A minibinder against a Eubacteriales winged helix-turn-helix domain

The binder covers a surface that runs from the target's helices across to its neighbouring β-strands, with aromatic side chains in the middle and basic ones along the edges. The target is a winged helix-turn-helix domain-containing protein from Eubacteriales, and the sequence here may be just one domain of it. The binder, a 94-residue helical miniprotein, meets it mainly through its second and third helices.

Target: MSQCEKIIRYMKDFGSITTMQAFDDLDITRLSARIYDLKALGYKIKTETVKRRNRYGEKKVYFKYSLEETA

Starting binder: SEEEERNRAVIREIKRLLRKLLRIIEEKGSDAKEDVFETLEKILELIFAYGSPDDRKLKRVIDLIDDYVLNAGNSNDPDIYLSAVRKMLRALSQ

A model of the two together, with the target as the first chain:
Amino acid sequence: MSQCEKIIRYMKDFGSITTMQAFDDLDITRLSARIYDLKALGYKIKTETVKRRNRYGEKKVYFKYSLEETA
Amino acid sequence: SEEEERNRAVIREIKRLLRKLLRIIEEKGSDAKEDVFETLEKILELIFAYGSPDDRKLKRVIDLIDDYVLNAGNSNDPDIYLSAVRKMLRALSQ
């Protein structure tokens, strides 16, 4: 299964994928490069910047990708 | 061609955003992290919407964004922000 196929399955199964999830769960280190490949194939993918604080109050910022619903 | 002109316009706009980000990092130091990520998101969206999928410079910029986010995105060291931005500008200057 290609990295792009793994990412599509992941987004379908769990709703979205983040940079750390791609690394931890799929061994993918270049998520945004794979998203570009997927968009070139015609997939509609939403990009979001997520901001949260960890339990030590430190700001964490990362990217999240999800499949867009077609009308 | 129209595609080539659009791709060059994308590259020009990415350079403008990165140079603006250098000034923000110089002004805000460690506090610029949200500005870094907001700028990188804008850059990704420009490449995704208008970039040529075969352009090596744009692919290198995406790879550099991935590398920064995964390996250094938790750092608040402004020198790390600057290093990432300068690598991206260098990739676009070929």

Nothing here is measured: the structures are computed, and each change in binding reflects how a prediction rates that variant's interface. Every mutation is made in the binder and compared with the baseline, the best design up to that point.

1. D66N ranks far worse than the starting design. In the baseline, D66 on binder helix 3 packs against the target's R30 and S32, hydrogen bonds to S32, and engages the backbone of S32 and A33. These residues surround the start of a target helix, where exposed backbone NH groups suit a carboxylate. Asparagine keeps the size but loses the charge, which probably undoes this cap. The variant cannot be placed on the target with confidence.

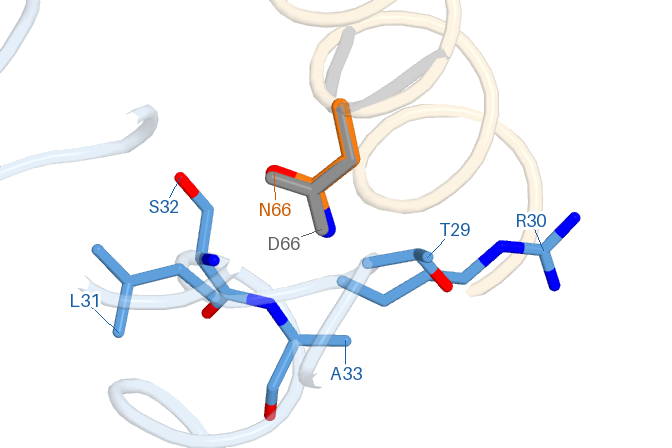
D66N laid onto the baseline pose near target T29 to A33, with the old side chain gray, the new one orange and target residues blue. Here and below, any dashes link polar atoms that lie close in one sampled model; the text goes by what most predictions agree on, which may be fewer bonds.

2. E45D reduces predicted binding. This position on helix 2 only grazes the target's T47, whether it holds glutamate or aspartate, so the contacts do not explain the loss. Aspartate's lower helix propensity may contribute.

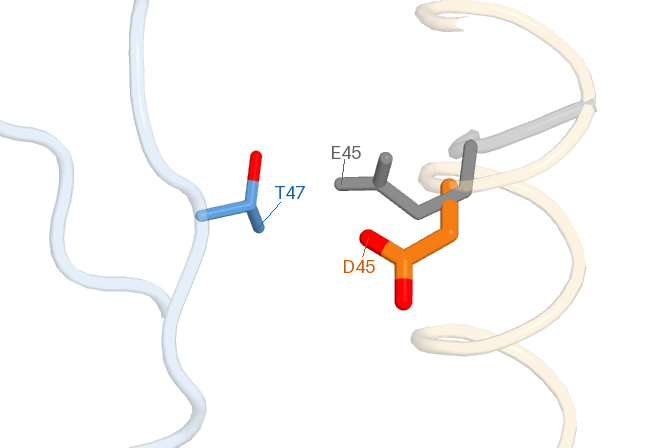
E45D beside target T47.

3. F37A leaves predicted binding about unchanged. F37 on helix 2 lies across the target's strand residues V61, Y62 and F63, whereas alanine reaches only V61. New contacts may compensate: binder E41 packs against target E48, and binder N74 hydrogen bonds to the V61 backbone. The ring appears dispensable, but with nothing gained, the baseline keeps it.

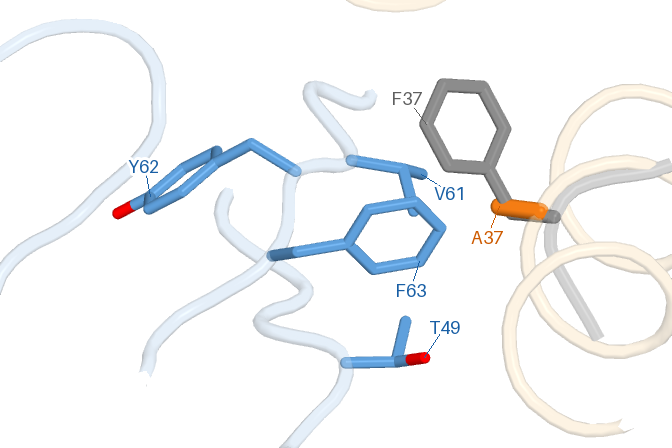
F37A with target T49, V61, Y62 and F63.

4. D67Q ranks about level with the baseline and is not kept. D67 on helix 3 forms a salt bridge with the target's R30, while glutamine finds no lasting partner. Binder D63 also stops packing against R30, and binder E41 picks up target T47. The D63 salt bridge to R30 survives, which may make the one from D67 redundant.

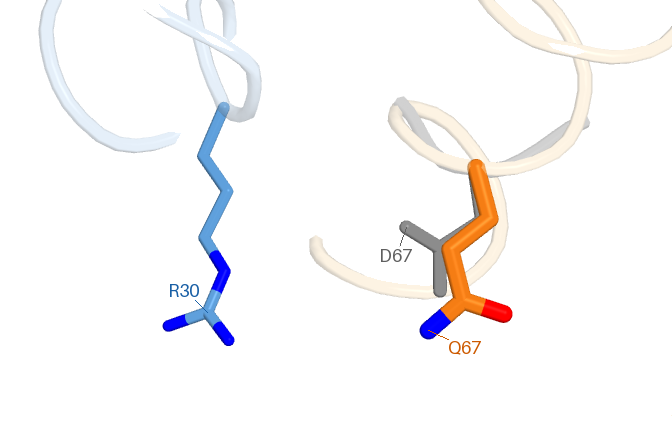
D67Q near target R30.

5. With E34R, predicted binding falls sharply. E34 on helix 2 packs against the target's K51 and pairs with the target's K59. Arginine brings a positive charge toward both lysines, so repulsion is a likely cause, though the prediction settles on no reliable arrangement in which to check this.

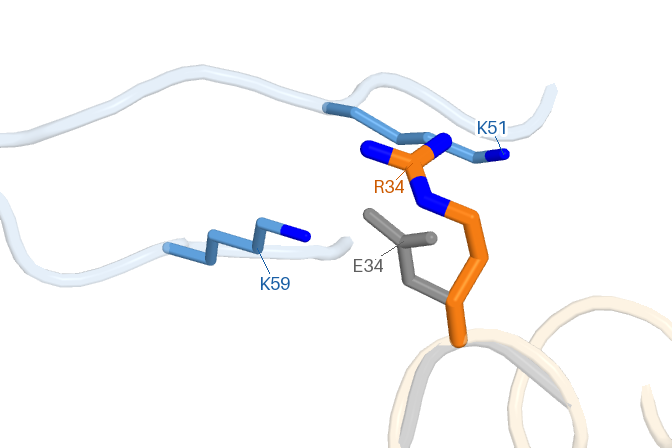
E34R laid onto the baseline pose, with target K51 and K59.

6. K59R improves predicted binding and becomes the baseline. The binder's K59, on helix 3, has no consistent contact with the target. Arginine packs against the target's Y36 and forms a salt bridge with D37, and binder E41 gains contact with target E48. The flat guanidinium group suits an aromatic ring beside a carboxylate, and this apparently outweighs the like charge of the target's R34 nearby.

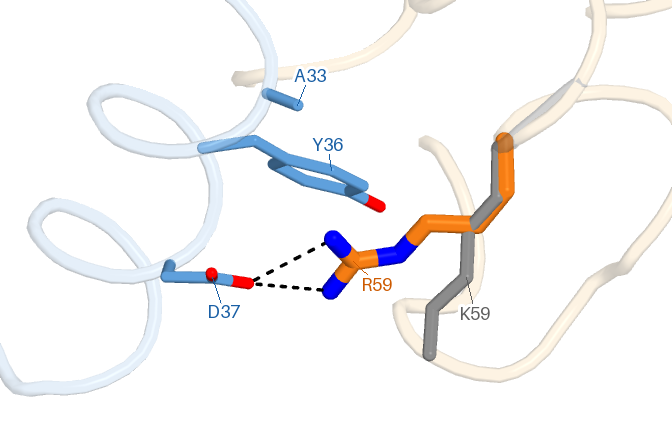
K59R with target A33, Y36 and D37.

7. F48Q ranks better and is carried forward alongside K59R. F48 on helix 2 packs against the target's I35, Y36 and K39, and glutamine keeps only Y36 and K39. The backbone hydrogen bonds from binder G51 and S52 to Y36 disappear, as does the contact between binder E41 and target E48. In exchange, binder D66 reaches the backbone of target L31, and binder E34 packs against target K59. A slimmer, polar side chain may let the binder seat more snugly around D66.

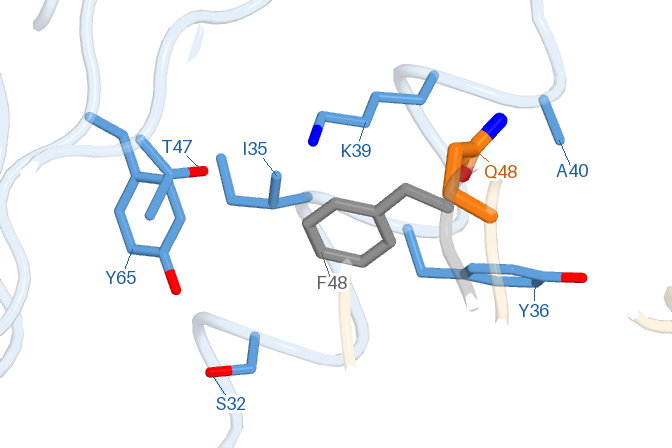
F48Q among target residues including I35, Y36 and K39.

8. E38Y greatly reduces predicted binding. E38 on helix 2 forms a salt bridge with the target's K51, and tyrosine makes no stable contact in its place. Binder E34 also loses its packing on target K59, and binder D66 its bond to the L31 backbone. Effects that far away suggest that the bulky ring disturbs how the binder sits.

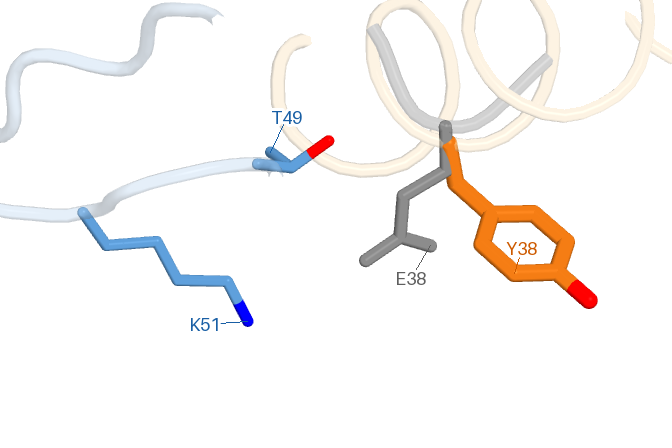
E38Y near target T49 and K51.

9. R86E ranks worse. Neither arginine nor glutamate at this helix 4 position holds any contact with the target, so the interface offers no explanation. Reversing the charge may affect the binder's own fold or its overall electrostatics.

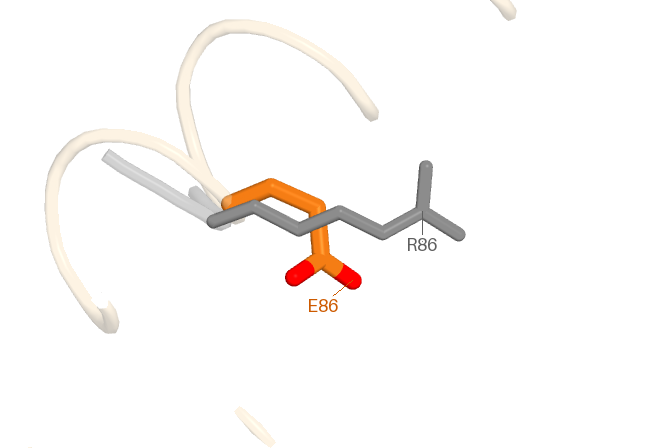
R86E, with no target residue close enough to be drawn.

10. For E38K, predicted binding is essentially unchanged, and the baseline retains glutamate. Lysine gives up the salt bridge to the target's K51 and packs against T49, while binder E34 leaves target K59 to pair with K51 instead. The bridge from position 38 thus seems replaceable. Since even a reversed charge is tolerated, tyrosine's problem is more likely its shape.

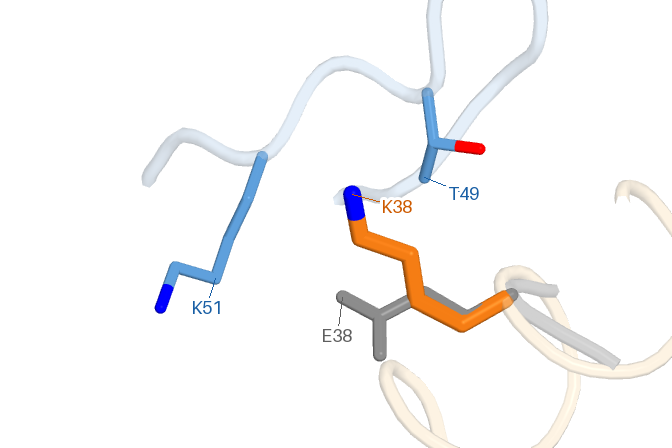
E38K near target T49 and K51.

11. Predicted binding improves with E41K, which joins the baseline. E41 on helix 2 packs against the target's T47 and F63 and hydrogen bonds to T49. Lysine keeps that packing and bonds to the T47 backbone, presumably to a carbonyl that glutamate cannot satisfy. Binder E38 takes over the bond to T49, dropping its salt bridge with K51, and binder E34 lets go of target K59. The rearranged hydrogen bonds appear to be worth more than the lost ion pairs.

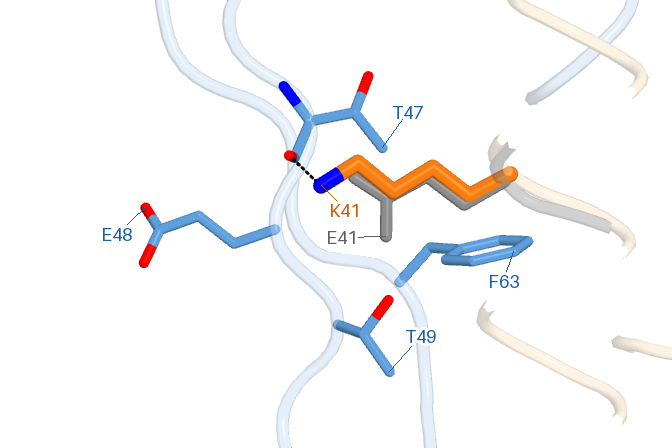
E41K with target T47, E48, T49 and F63.

12. V69L ranks better and is also adopted. V69 on helix 3 packs against the target's T19 and F63, but leucine packs against F63 alone, so the gain does not come from additional partners. Leucine may fit the ring more closely, and it generally suits a helix better than β-branched valine does.

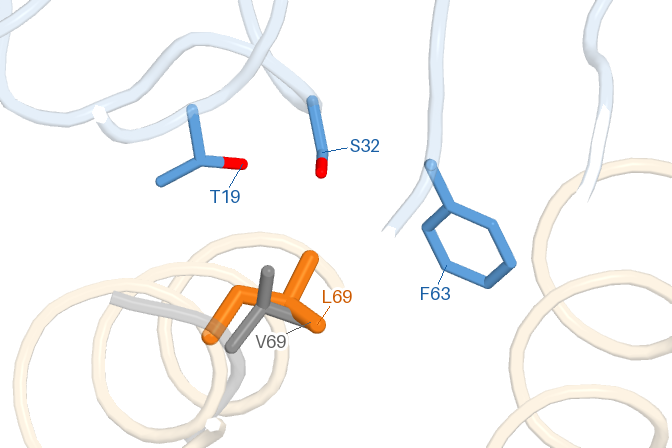
V69L with target T19, S32 and F63.

13. K33E lowers predicted binding. K33 on helix 2 rests against the target's V61, probably through its aliphatic stem, and the shorter glutamate loses touch with the target. Binder N74 gains contacts with target K60 and the V61 backbone, while binder D63 stops packing against R30. The lysines on this part of the target might seem to invite an acid, but no salt bridge forms.

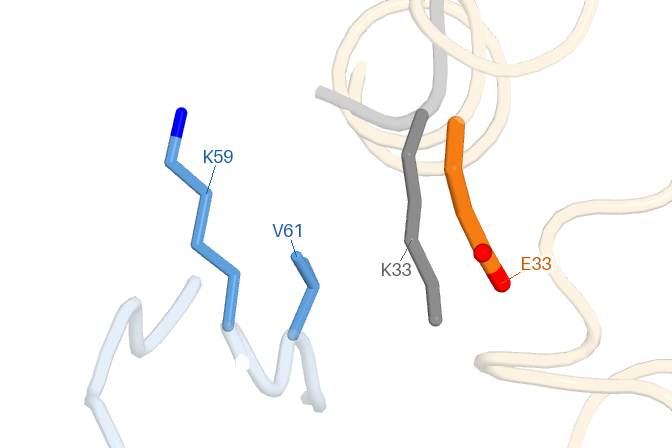
K33E near target K59 and V61.

14. D66A ranks far below the baseline. By now, binder D66 bonds to the backbone of the target's L31, S32 and A33, besides its other contacts with R30 and S32. An alanine side chain can accept no hydrogen bonds, and the model finds no dependable placement for the binder. As with asparagine, loss of the charged helix cap is the likely reason.

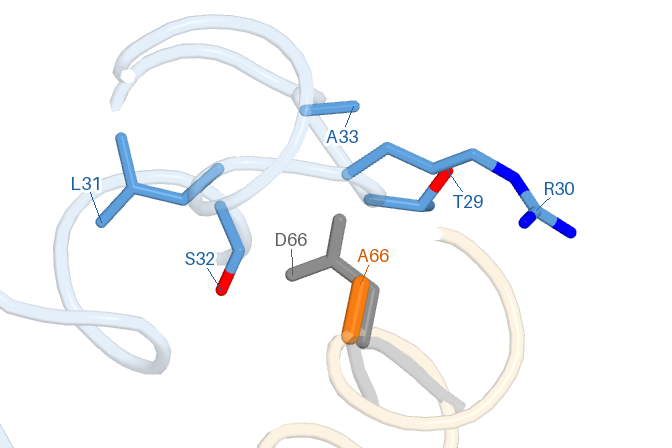
D66A laid onto the baseline pose, with target T29 to A33.

15. L69Y brings a large drop in predicted binding. Where leucine packs against the target's F63, tyrosine only brushes T19 and F63, and binder L40 loses its own contact with F63. The site seems to have room for valine or leucine, but a rigid ring with a polar tip probably pushes the surfaces apart.

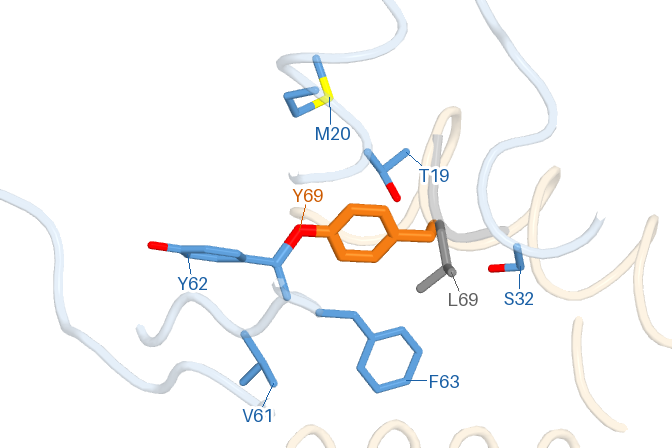
L69Y among target residues including T19, V61 and F63.

16. With D66L, the design ranks far worse. Leucine branches much as aspartate does, but it presents methyl groups to the backbone of the target's L31, S32 and A33, and the modelled complex is again too uncertain to read. Neutral polar, small and hydrophobic replacements all fare badly here, which points to the carboxylate itself.

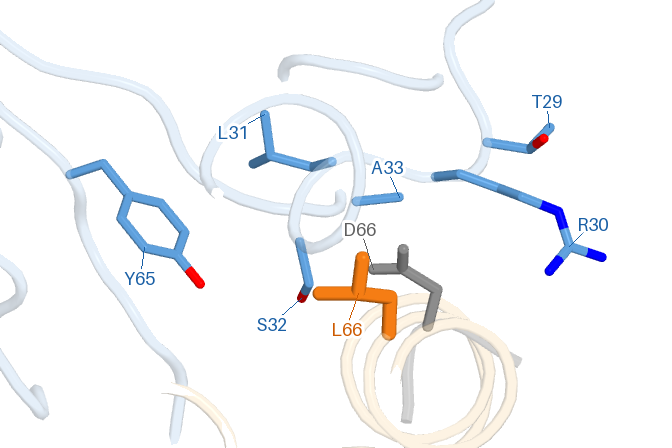
D66L laid onto the baseline pose, with target T29 to A33 and Y65.

The best design overall carries E41K/F48Q/K59R/V69L. It ranks far better than the start, and its interface is predicted with confidence.

Final binder: SEEEERNRAVIREIKRLLRKLLRIIEEKGSDAKEDVFETLKKILELIQAYGSPDDRKLRRVIDLIDDYLLNAGNSNDPDIYLSAVRKMLRALSQ

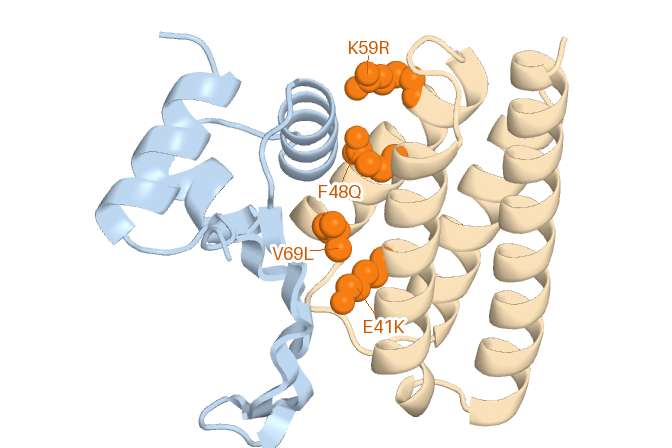
The final complex, with the target pale blue, the binder pale orange and the side chains that differ from the start as orange spheres.

The predictions favor, above all, an aspartate at binder position 66 to cap the target helix at L31 to A33. Beside it, binder D63 and D67 pair with the target's R30, although D67 can be spared. Around the target's Y36, they favor arginine at binder 59, which also reaches target D37, and glutamine over phenylalanine at binder 48. Binder L44, I47, I62 and L70 supply hydrophobic packing on the target's helices, though none of them is tested by mutation.

On the strands, the target's F63 is best served by leucine at binder 69, with binder L40 and F37 alongside, and the F37 ring appears optional. Lysine is preferred to glutamate at binder 41, for the backbone of target T47, and at binder 33, against target V61. Binder 38 accepts either glutamate or lysine, while binder 34 does far better with glutamate than with arginine near the target's lysines. The predictions argue against replacing D66, making position 34 positive, or putting tyrosine at 38 or 69. They also favor leaving binder E45 and R86 alone, for reasons the contacts do not reveal.